Q: Which surface of the target, KaiB 1 from Bacteroidota, does this 93-residue minibinder cover?

Target: MTNEEPGEVEKNGQEEVEFVLRLYVIGASSNSVRAITNLKDICETYIKGRYSLDIIDVYQQKEIAEAQQLIALPLLIKTFPLPERRLIGDMSDKDRVLRGLGIIV

Starting binder: MSKEIKKPFKKNPEGLNIYFDKGILYYQKKDGTFVPLQRIPSGDPKIKVIPEENRAEITFKDKDKKRRIIAEIYEGKKGNYTIDAYEEEIEEN

Structure prediction before any mutation:
């Protein structure tokens, strides 16, 4: 292995990513801000240290913005663990987000 | 008209408003605004609504495969909302 695969495999002795999440937002709209805040609070409360969250501002990426105009934003996608799940909105229903992500509490 | 999802002319007596227009599935919130849920690659999806569970089941053919999307909808009193949409794999018929 030339340049080790960064960290995911070995850095963690105990920092294992169990949830891979991607949140698409449009700029600083109030829905976007609430979705980010709510999602981070949920993740830090229930799966702290066990998730990877990538927040993508589709305003900054024109090609994604064009495709996403046909889908309501904010959009949360959990790509791991399978199956893939999608949540639309401001993530204000904590229990539904937990269930959609498969988080056992 | 064709750019509009559907004018809210009639109330859905079942209390859960799911619409399909020009390839896009929509949920109409209580305030009348439309939330696009999913692009459906079929011109004729079968939509089953179970309002008492805030749930919609959308079945369609994508080429030779039958696919099903489940949408579970939450809408709060302040207009806040969260929709859990996922695909459920089913047998081809």
């Amino acid at each position: 292995m030339t340049n080790e695969e960064p960290g995911e495999v070995e850095k963690n002795g105990q920092e294992e990513v169990e949830f891979v999440l991607r949140l698409y937002v449009i700029g600083a709209s109030s829905n976007s801000v609430r979705a980010i805040t709510n999602l981070k609070d949920i993740c830090e409360t229930y799966i702290k240290g066990r998730y990877s969250l990538d927040i993508i501002d589709v305003y900054q990426q024109k090609e994604i913005a064009e495709a996403q105009q046909l889908i309501a934003l904010p959009l949360l996608i959990k790509t791991f663990p399978l199956p893939e799940r999608r949540l639309i909105g401001d993530m204000s229903d904590k229990d539904r987000v937990l269930r959609g992500l498969g988080i056992i509490v | 008209m064709s750019k509009e999802i559907k004018k809210p002319f009639k109330k859905n007596p079942e209390g859960l408003n799911i619409y399909f227009d020009k390839g896009i599935l929509y949920y109409q919130k209580k305030d009348g605004t439309f939330v696009p849920l999913q692009r459906i690659p079929s011109g004729d999806p079968k939509i089953k609504v179970i309002p008492e569970e805030n749930r919609a089941e959308i079945t369609f053919k994508d080429k030779d495969k039958k696919r099903r999307i489940i949408a579970e909808i939450y809408e709060g009193k302040k207009g806040n909302y969260t929709i859990d949409a996922y695909e459920e794999e089913i047998e081809e018929n």

A: It covers the target strand from Arg85 to Ile88, a nonpolar patch at Leu70, Ile71 and Ala72, and a helix bearing Arg96 and Arg99. The binder's seventh strand pairs with that target strand. The structures, and every verdict on binding, are computed rather than measured. Each variant edits the best binder so far, the parent sequence, and is compared with it.

Q: Is the isoleucine 83 to leucine variant worth pursuing?

A: No, it is predicted to bind far worse. Ile83, on the seventh strand, makes a backbone hydrogen bond with target Ile88, and the variant has no reliable pose. Leucine offers the same backbone groups, so side-chain shape probably matters.

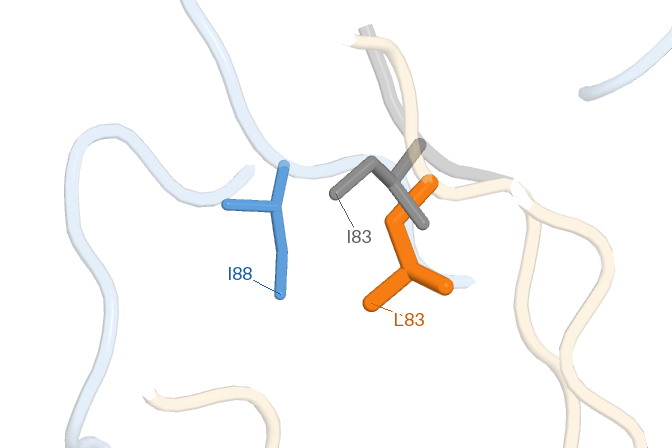
Isoleucine 83 to leucine beside target Ile88, with the old side chain gray, the new one orange and the target blue. Here and below, any dashes link polar atoms that lie close in one sampled model; the text follows the consensus of the predictions, so the two can differ.

Q: Does tyrosine 74 to glutamate hurt or help binding?

A: It hurts predicted binding greatly. Tyr74, on the sixth strand, rests against target Arg96. Glutamate could in principle pair with arginine, yet no dependable complex emerges, suggesting that charge cannot replace the ring's broad surface.

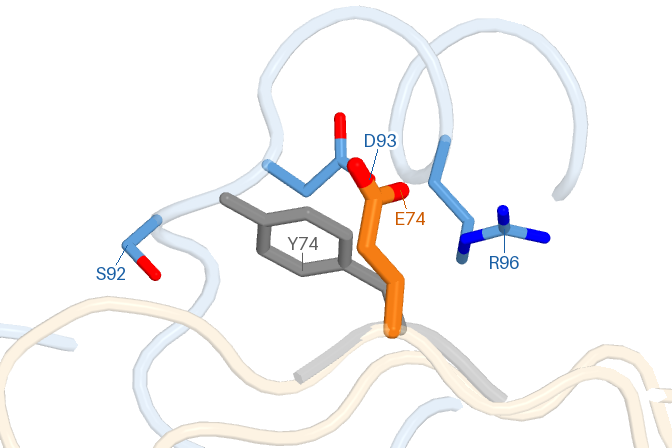
Tyrosine 74 to glutamate, overlaid on the parent's pose, with target Ser92, Asp93 and Arg96.

Q: Which way does binding move with leucine 37 to phenylalanine, isoleucine 73 to asparagine and isoleucine 83 to methionine?

A: Downward, in the prediction. Leu37, on the third strand, grazes target Ile71 and Ile88, Ile73 has no stable target contact, and Ile83 joins the strand pairing. The variant's placement is uncertain, and no single edit can be blamed.

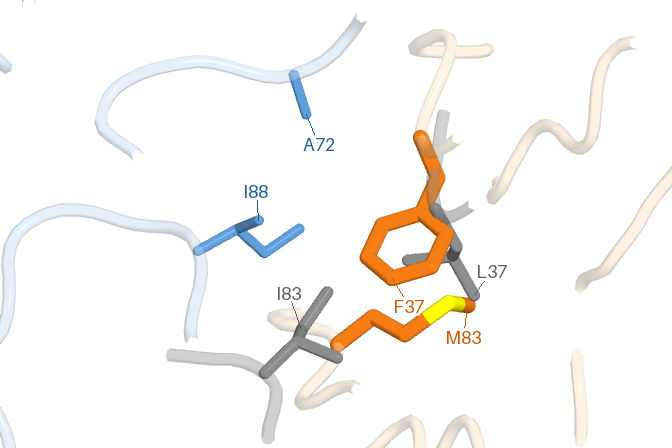
Isoleucine 83 to methionine and leucine 37 to phenylalanine, with target Ala72 and Ile88.

Q: Is it worth combining isoleucine 24 to tryptophan, tyrosine 74 to histidine and threonine 82 to aspartate?

A: No, modelled binding is far worse. In the parent sequence, Ile24 on the second strand meets target Leu70, while Tyr74 and Thr82 lie against target Arg96. Added bulk, a smaller ring or a new charge could each explain why the variant docks unconvincingly.

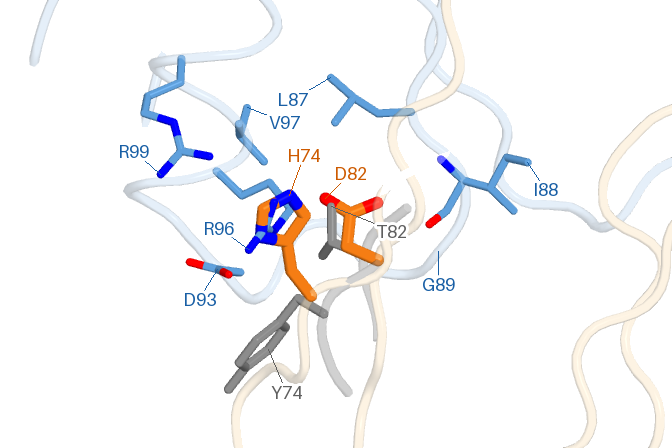
Threonine 82 to aspartate and tyrosine 74 to histidine, overlaid on the parent's pose, near target Leu87, Arg96 and Val97.

Q: Say whether isoleucine 83 to aspartate hurts or helps.

A: It hurts severely in the prediction, leaving no trustworthy pose. A charged group is probably costly beside the backbone pairing with nonpolar target Ile88, where it could lose contact with water.

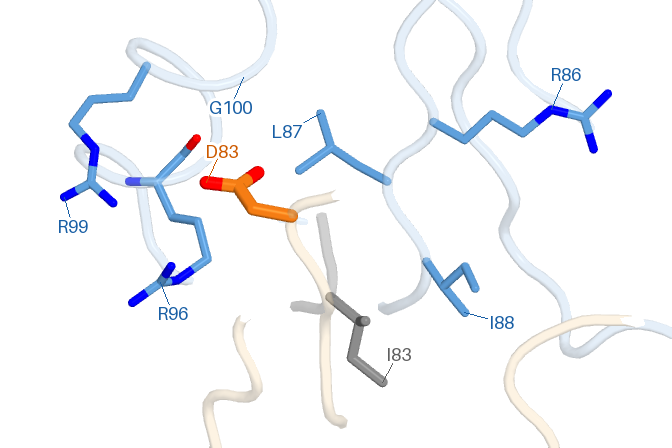
Isoleucine 83 to aspartate, overlaid on the parent's pose, near target Leu87, Ile88 and Arg96.

Q: For arginine 39 to asparagine, what is the direction of any change?

A: Downward: predicted binding deteriorates. Arg39, on the third strand, only brushes target Leu70, and the variant cannot be placed with confidence. So light a contact does not explain the loss.

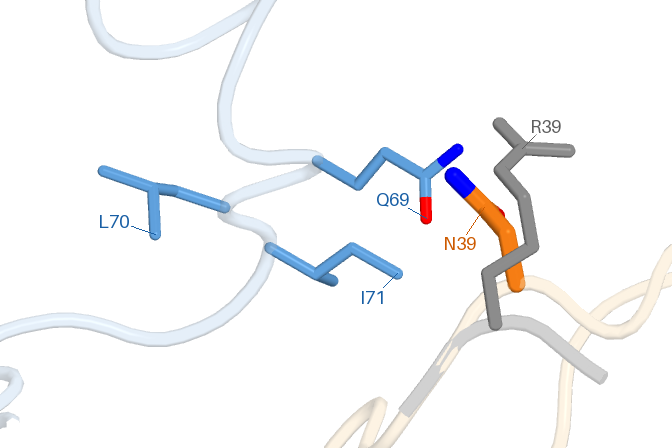
Arginine 39 to asparagine, with target Gln69, Leu70 and Ile71.

Q: Is a variant with arginine 39 to glutamate, tyrosine 74 to phenylalanine and aspartate 84 to serine worth pursuing?

A: No, it is expected to bind worse, and its pose is unsettled. Asp84 forms a salt bridge with target Arg85 and touches target Leu87. Serine cannot keep that bridge, but the reversed charge at 39 or the missing hydroxyl at 74 may also contribute.

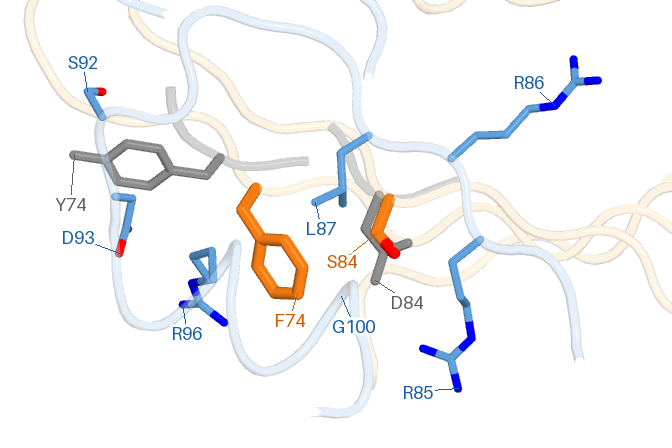
Aspartate 84 to serine and tyrosine 74 to phenylalanine, near target Arg85, Leu87 and Arg96.

Q: Do valine 35 to methionine, isoleucine 73 to aspartate and isoleucine 83 to arginine together hurt or help?

A: They hurt computed binding badly, with no clear docking. Val35, on the third strand, only skims target Ala72. The other edits put charges at two nonpolar strand positions, which might disturb the binder's fold or its pairing with target Ile88, though their effects cannot be separated.

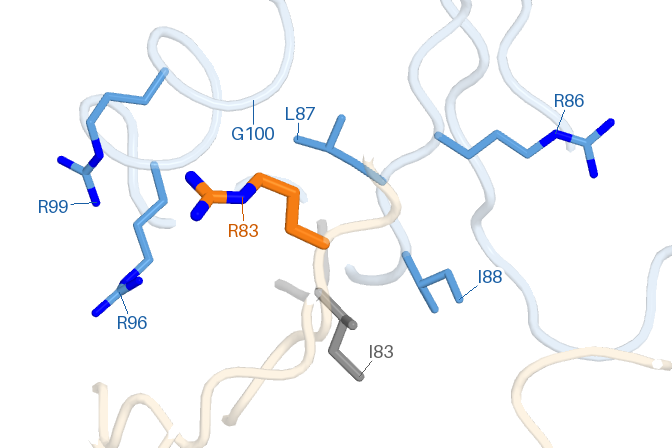
Isoleucine 83 to arginine, near target Arg86, Ile88 and Arg96.

Q: Indicate the direction of any change for tyrosine 86 to aspartate.

A: Downward: modelled binding weakens. Tyr86, on the seventh strand, lies against target Arg85, whereas aspartate yields no reliable arrangement. This arginine, too, seems to prefer a ring here to a short acid.

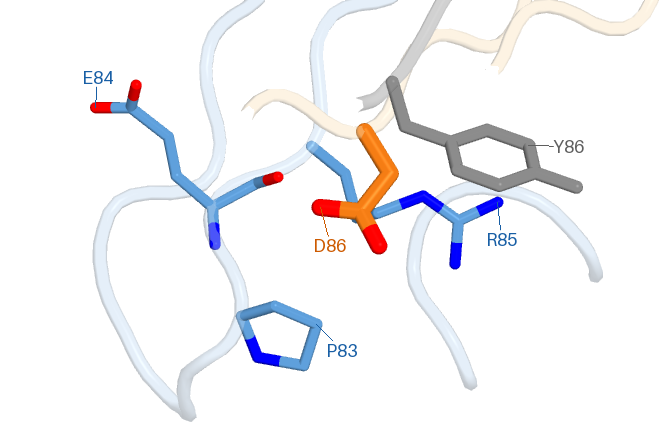
Tyrosine 86 to aspartate, with target Pro83, Glu84 and Arg85.

Q: Is leucine 37 to methionine worth pursuing?

A: Yes, it is predicted to bind far better, and it becomes the parent sequence. Met37 lightly touches target Ala72 and Ile88, where leucine grazes Ile71 and Ile88. Binder Ile24 shifts from target Leu70 to Ile71, and binder Pro36 loses its contact with target Leu70 and its backbone hydrogen bond to target Ala72. Flexible, unbranched methionine may let the surfaces settle differently, but these contacts hardly explain so large a gain.

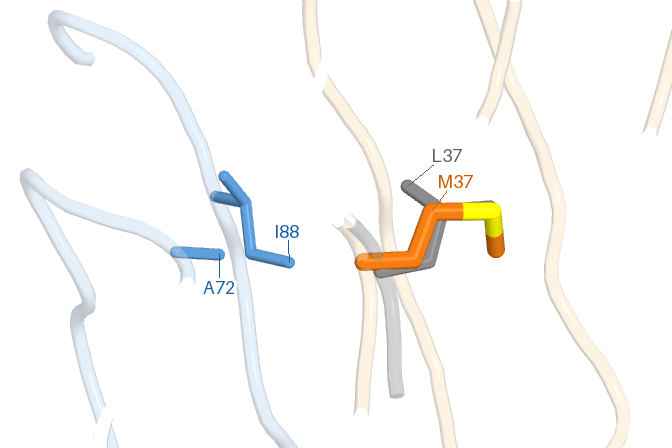
Leucine 37 to methionine, with target Ala72 and Ile88.

Q: Does asparagine 80 to glutamine hurt or help?

A: It hurts predicted binding greatly. Asn80, on the seventh strand, hydrogen-bonds to Ser92 in a target loop, while glutamine makes only glancing contact there. The extra methylene probably carries the amide out of position.

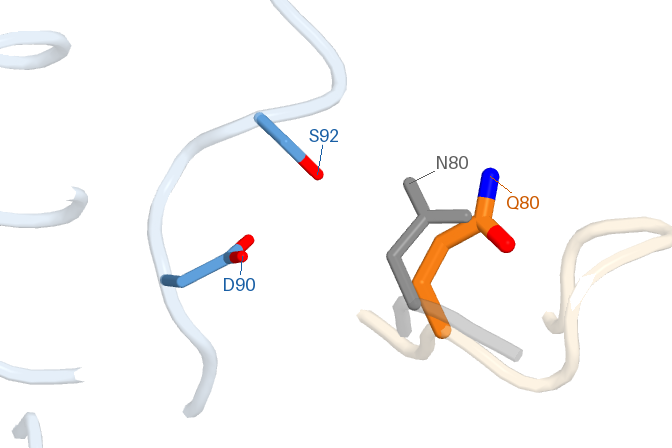
Asparagine 80 to glutamine, with target Asp90 and Ser92.

Q: Which way does threonine 82 to tyrosine move binding?

A: Steeply downward, in the model. Thr82, on the seventh strand, sits against Arg96 of the target helix, and tyrosine gives no credible pose. Its long, hydroxyl-tipped ring may not fit there in this parent sequence.

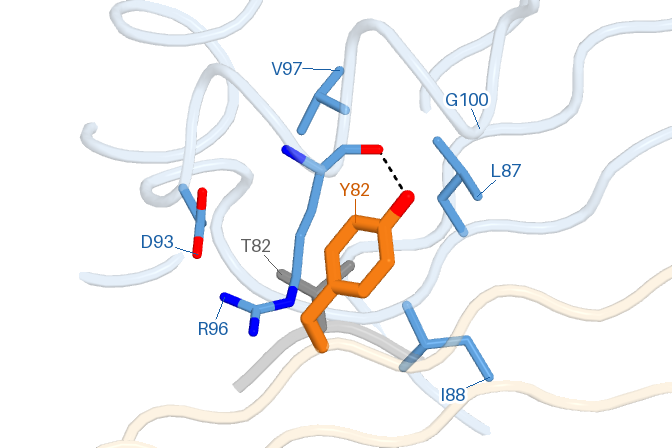
Threonine 82 to tyrosine, near target Leu87, Arg96 and Val97.

Q: Does arginine 39 to leucine merit pursuing?

A: No, computed binding is far worse, with no settled complex. Arg39 only brushes target Gln69 and Ile71 in the current parent sequence, so contacts again explain little. Its charge or reach may matter indirectly.

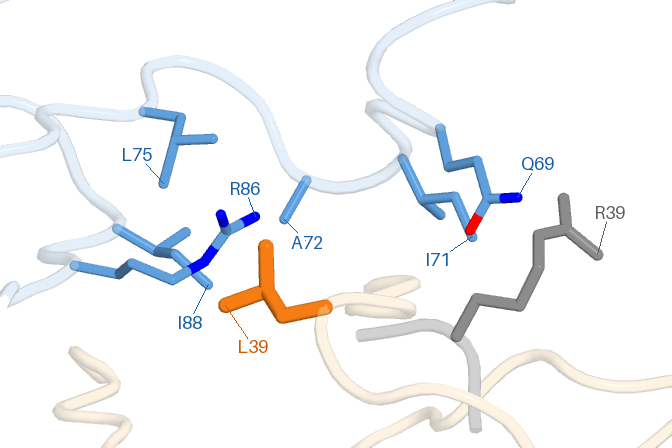
Arginine 39 to leucine, overlaid on the parent's pose, near target Gln69, Ile71 and Ala72.

Q: Say whether tyrosine 86 to phenylalanine hurts or helps.

A: Neither: predicted binding is about the same, and the parent sequence keeps tyrosine. Both rings rest on target Arg85, suggesting that the aromatic face does the work and the hydroxyl is dispensable.

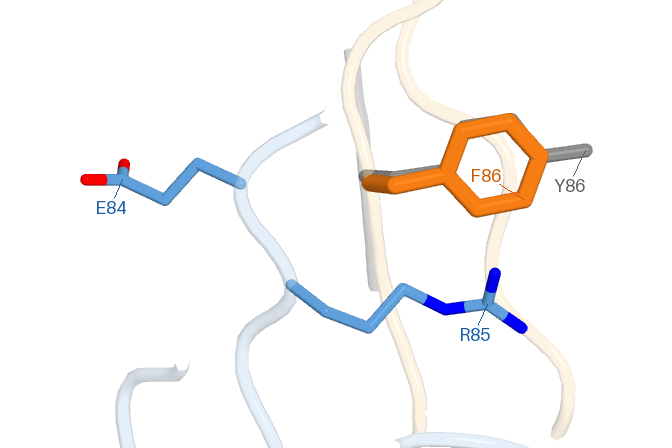
Tyrosine 86 to phenylalanine, with target Glu84 and Arg85.

Q: For alanine 85 to leucine, which way does binding go?

A: Upward: predicted binding improves, and the edit joins Met37 in the parent sequence. This seventh-strand position keeps its backbone hydrogen bond with target Arg86, and leucine now reaches target Ile88. Covering more nonpolar surface plausibly accounts for the gain.

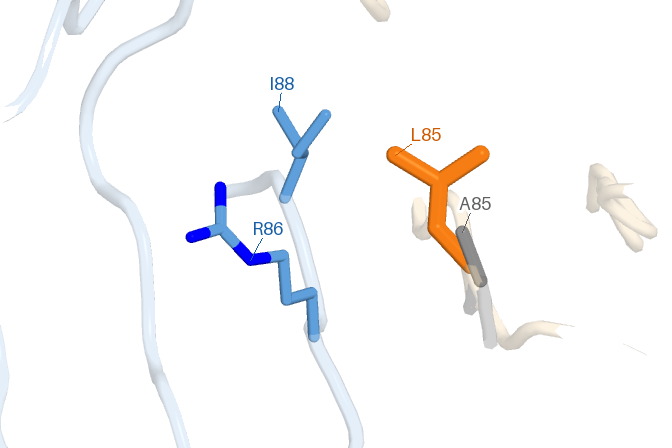
Alanine 85 to leucine, with target Arg86 and Ile88.

Q: Is glutamate 87 to proline worth pursuing?

A: No, it is expected to bind worse. Binder Glu87 has no lasting target contact, and proline only grazes target Glu84. Proline restricts the backbone and lacks an amide hydrogen, so it may distort the seventh strand.

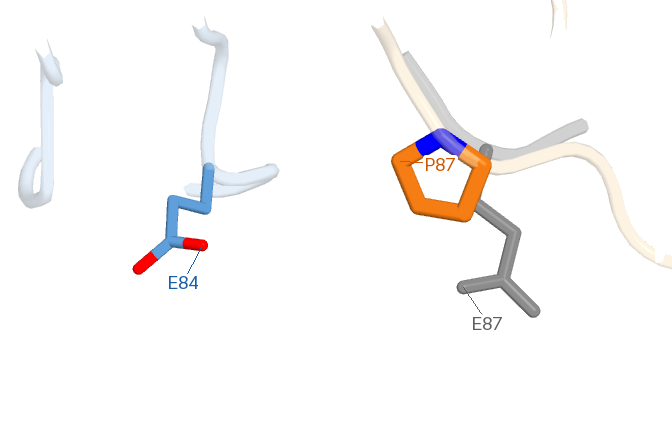
Glutamate 87 to proline, with target Glu84.

Q: Do proline 36 to tyrosine, leucine 85 to tryptophan and tyrosine 86 to tryptophan hurt or help?

A: Together they hurt modelled binding severely. The parent residues lie against target Ile71, Ile88 and Arg85, respectively, and the variant has no dependable pose. Three larger side chains may crowd the interface, though none can be singled out.

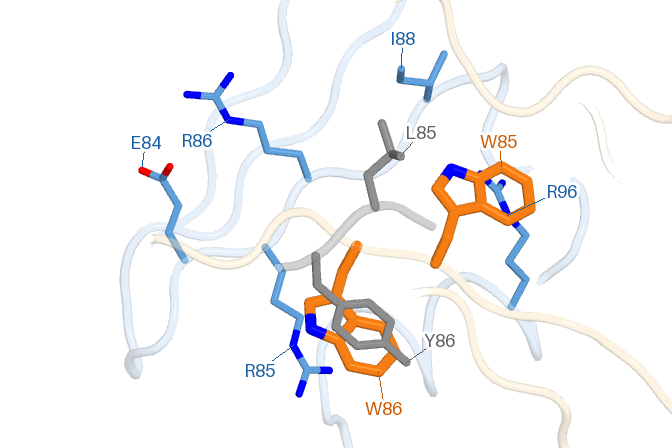
Leucine 85 to tryptophan and tyrosine 86 to tryptophan, near target Arg85, Arg86 and Ile88.

Q: Indicate the direction for methionine 37 to tyrosine, arginine 39 to methionine and leucine 85 to glutamine.

A: Sharply downward in the prediction, with the placement uncertain. Met37 and Leu85 both border target Ile88, which may suit their more polar replacements poorly. Arg39 is also lost, and replacing it alone is costly in other variants.

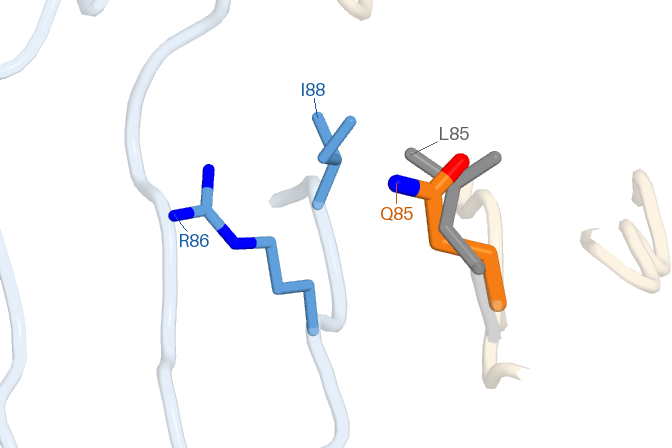
Leucine 85 to glutamine, with target Arg86 and Ile88.

Q: Is it worth combining methionine 37 to isoleucine, alanine 56 to valine and threonine 82 to phenylalanine?

A: Yes, predicted binding is better, and all three edits are kept. Ile37 presses on target Ile88, which methionine only skims. Phe82 retains the contact with target Arg96 and adds target Leu87 and Val97. Position 56, on the fifth strand, has no stable target contact before or after. Binder Pro36 regains its backbone bond to target Ala72, while binder Ile24, Asn80 and Tyr81 lose their respective interactions with target Ile71, Ser92 and Gly89.

Fuller nonpolar packing is a plausible cause, but no edit is isolated. The contrast with tyrosine at 82 could reflect its hydroxyl or the different surrounding sequence.

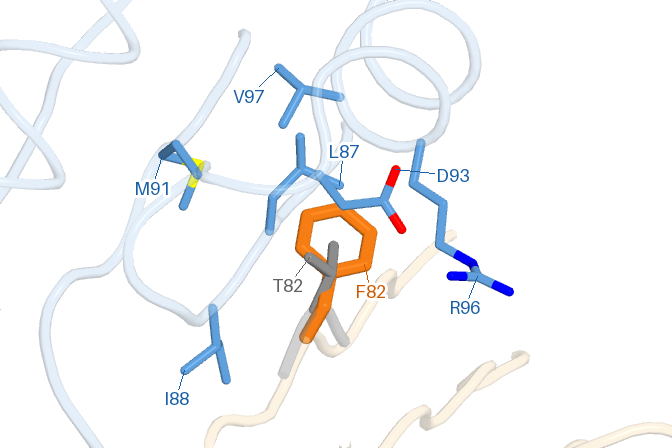
Threonine 82 to phenylalanine, near target Leu87, Arg96 and Val97.

Q: Which design ranks best overall?

A: That variant, which carries Ile37, Val56, Phe82 and Leu85. It is predicted to bind far better than the start, with a confidently modelled interface.

Its sequence: MSKEIKKPFKKNPEGLNIYFDKGILYYQKKDGTFVPIQRIPSGDPKIKVIPEENRVEITFKDKDKKRRIIAEIYEGKKGNYFIDLYEEEIEEN

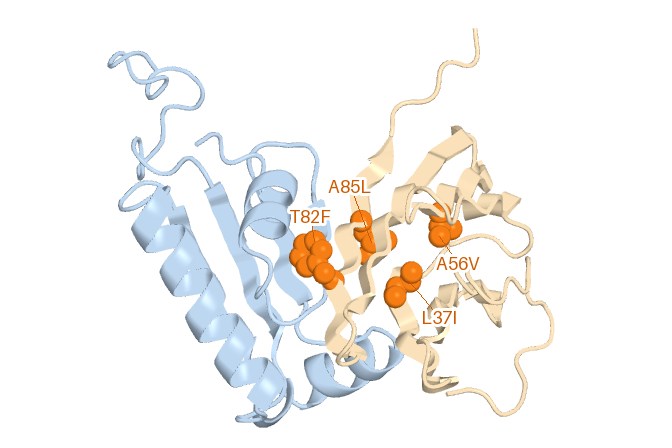
The whole complex, with the target pale blue, the binder pale orange and side chains that differ from the start as orange spheres.

Q: What does this target want from a binder?

A: The predictions favor strand pairing, with binder positions 83 and 85 hydrogen-bonded to the backbone of target Ile88 and Arg86. Around it they favor nonpolar side chains: Ile37, Ile83 and Leu85 against target Ile88, Phe82 against target Leu87 and Val97, and Ile24 and Pro36 on the patch around target Leu70. The target's arginines appear to suit aromatic faces, with Tyr74 on Arg96 and tyrosine or phenylalanine at 86 on Arg85, which also forms a salt bridge with binder Asp84.

They disfavor swapping those rings for acids, replacing Ile83 even with leucine, and putting proline at 87 or tyrosine at 82. They also favor keeping the short amide of Asn80, and keeping Arg39 despite its faint contacts.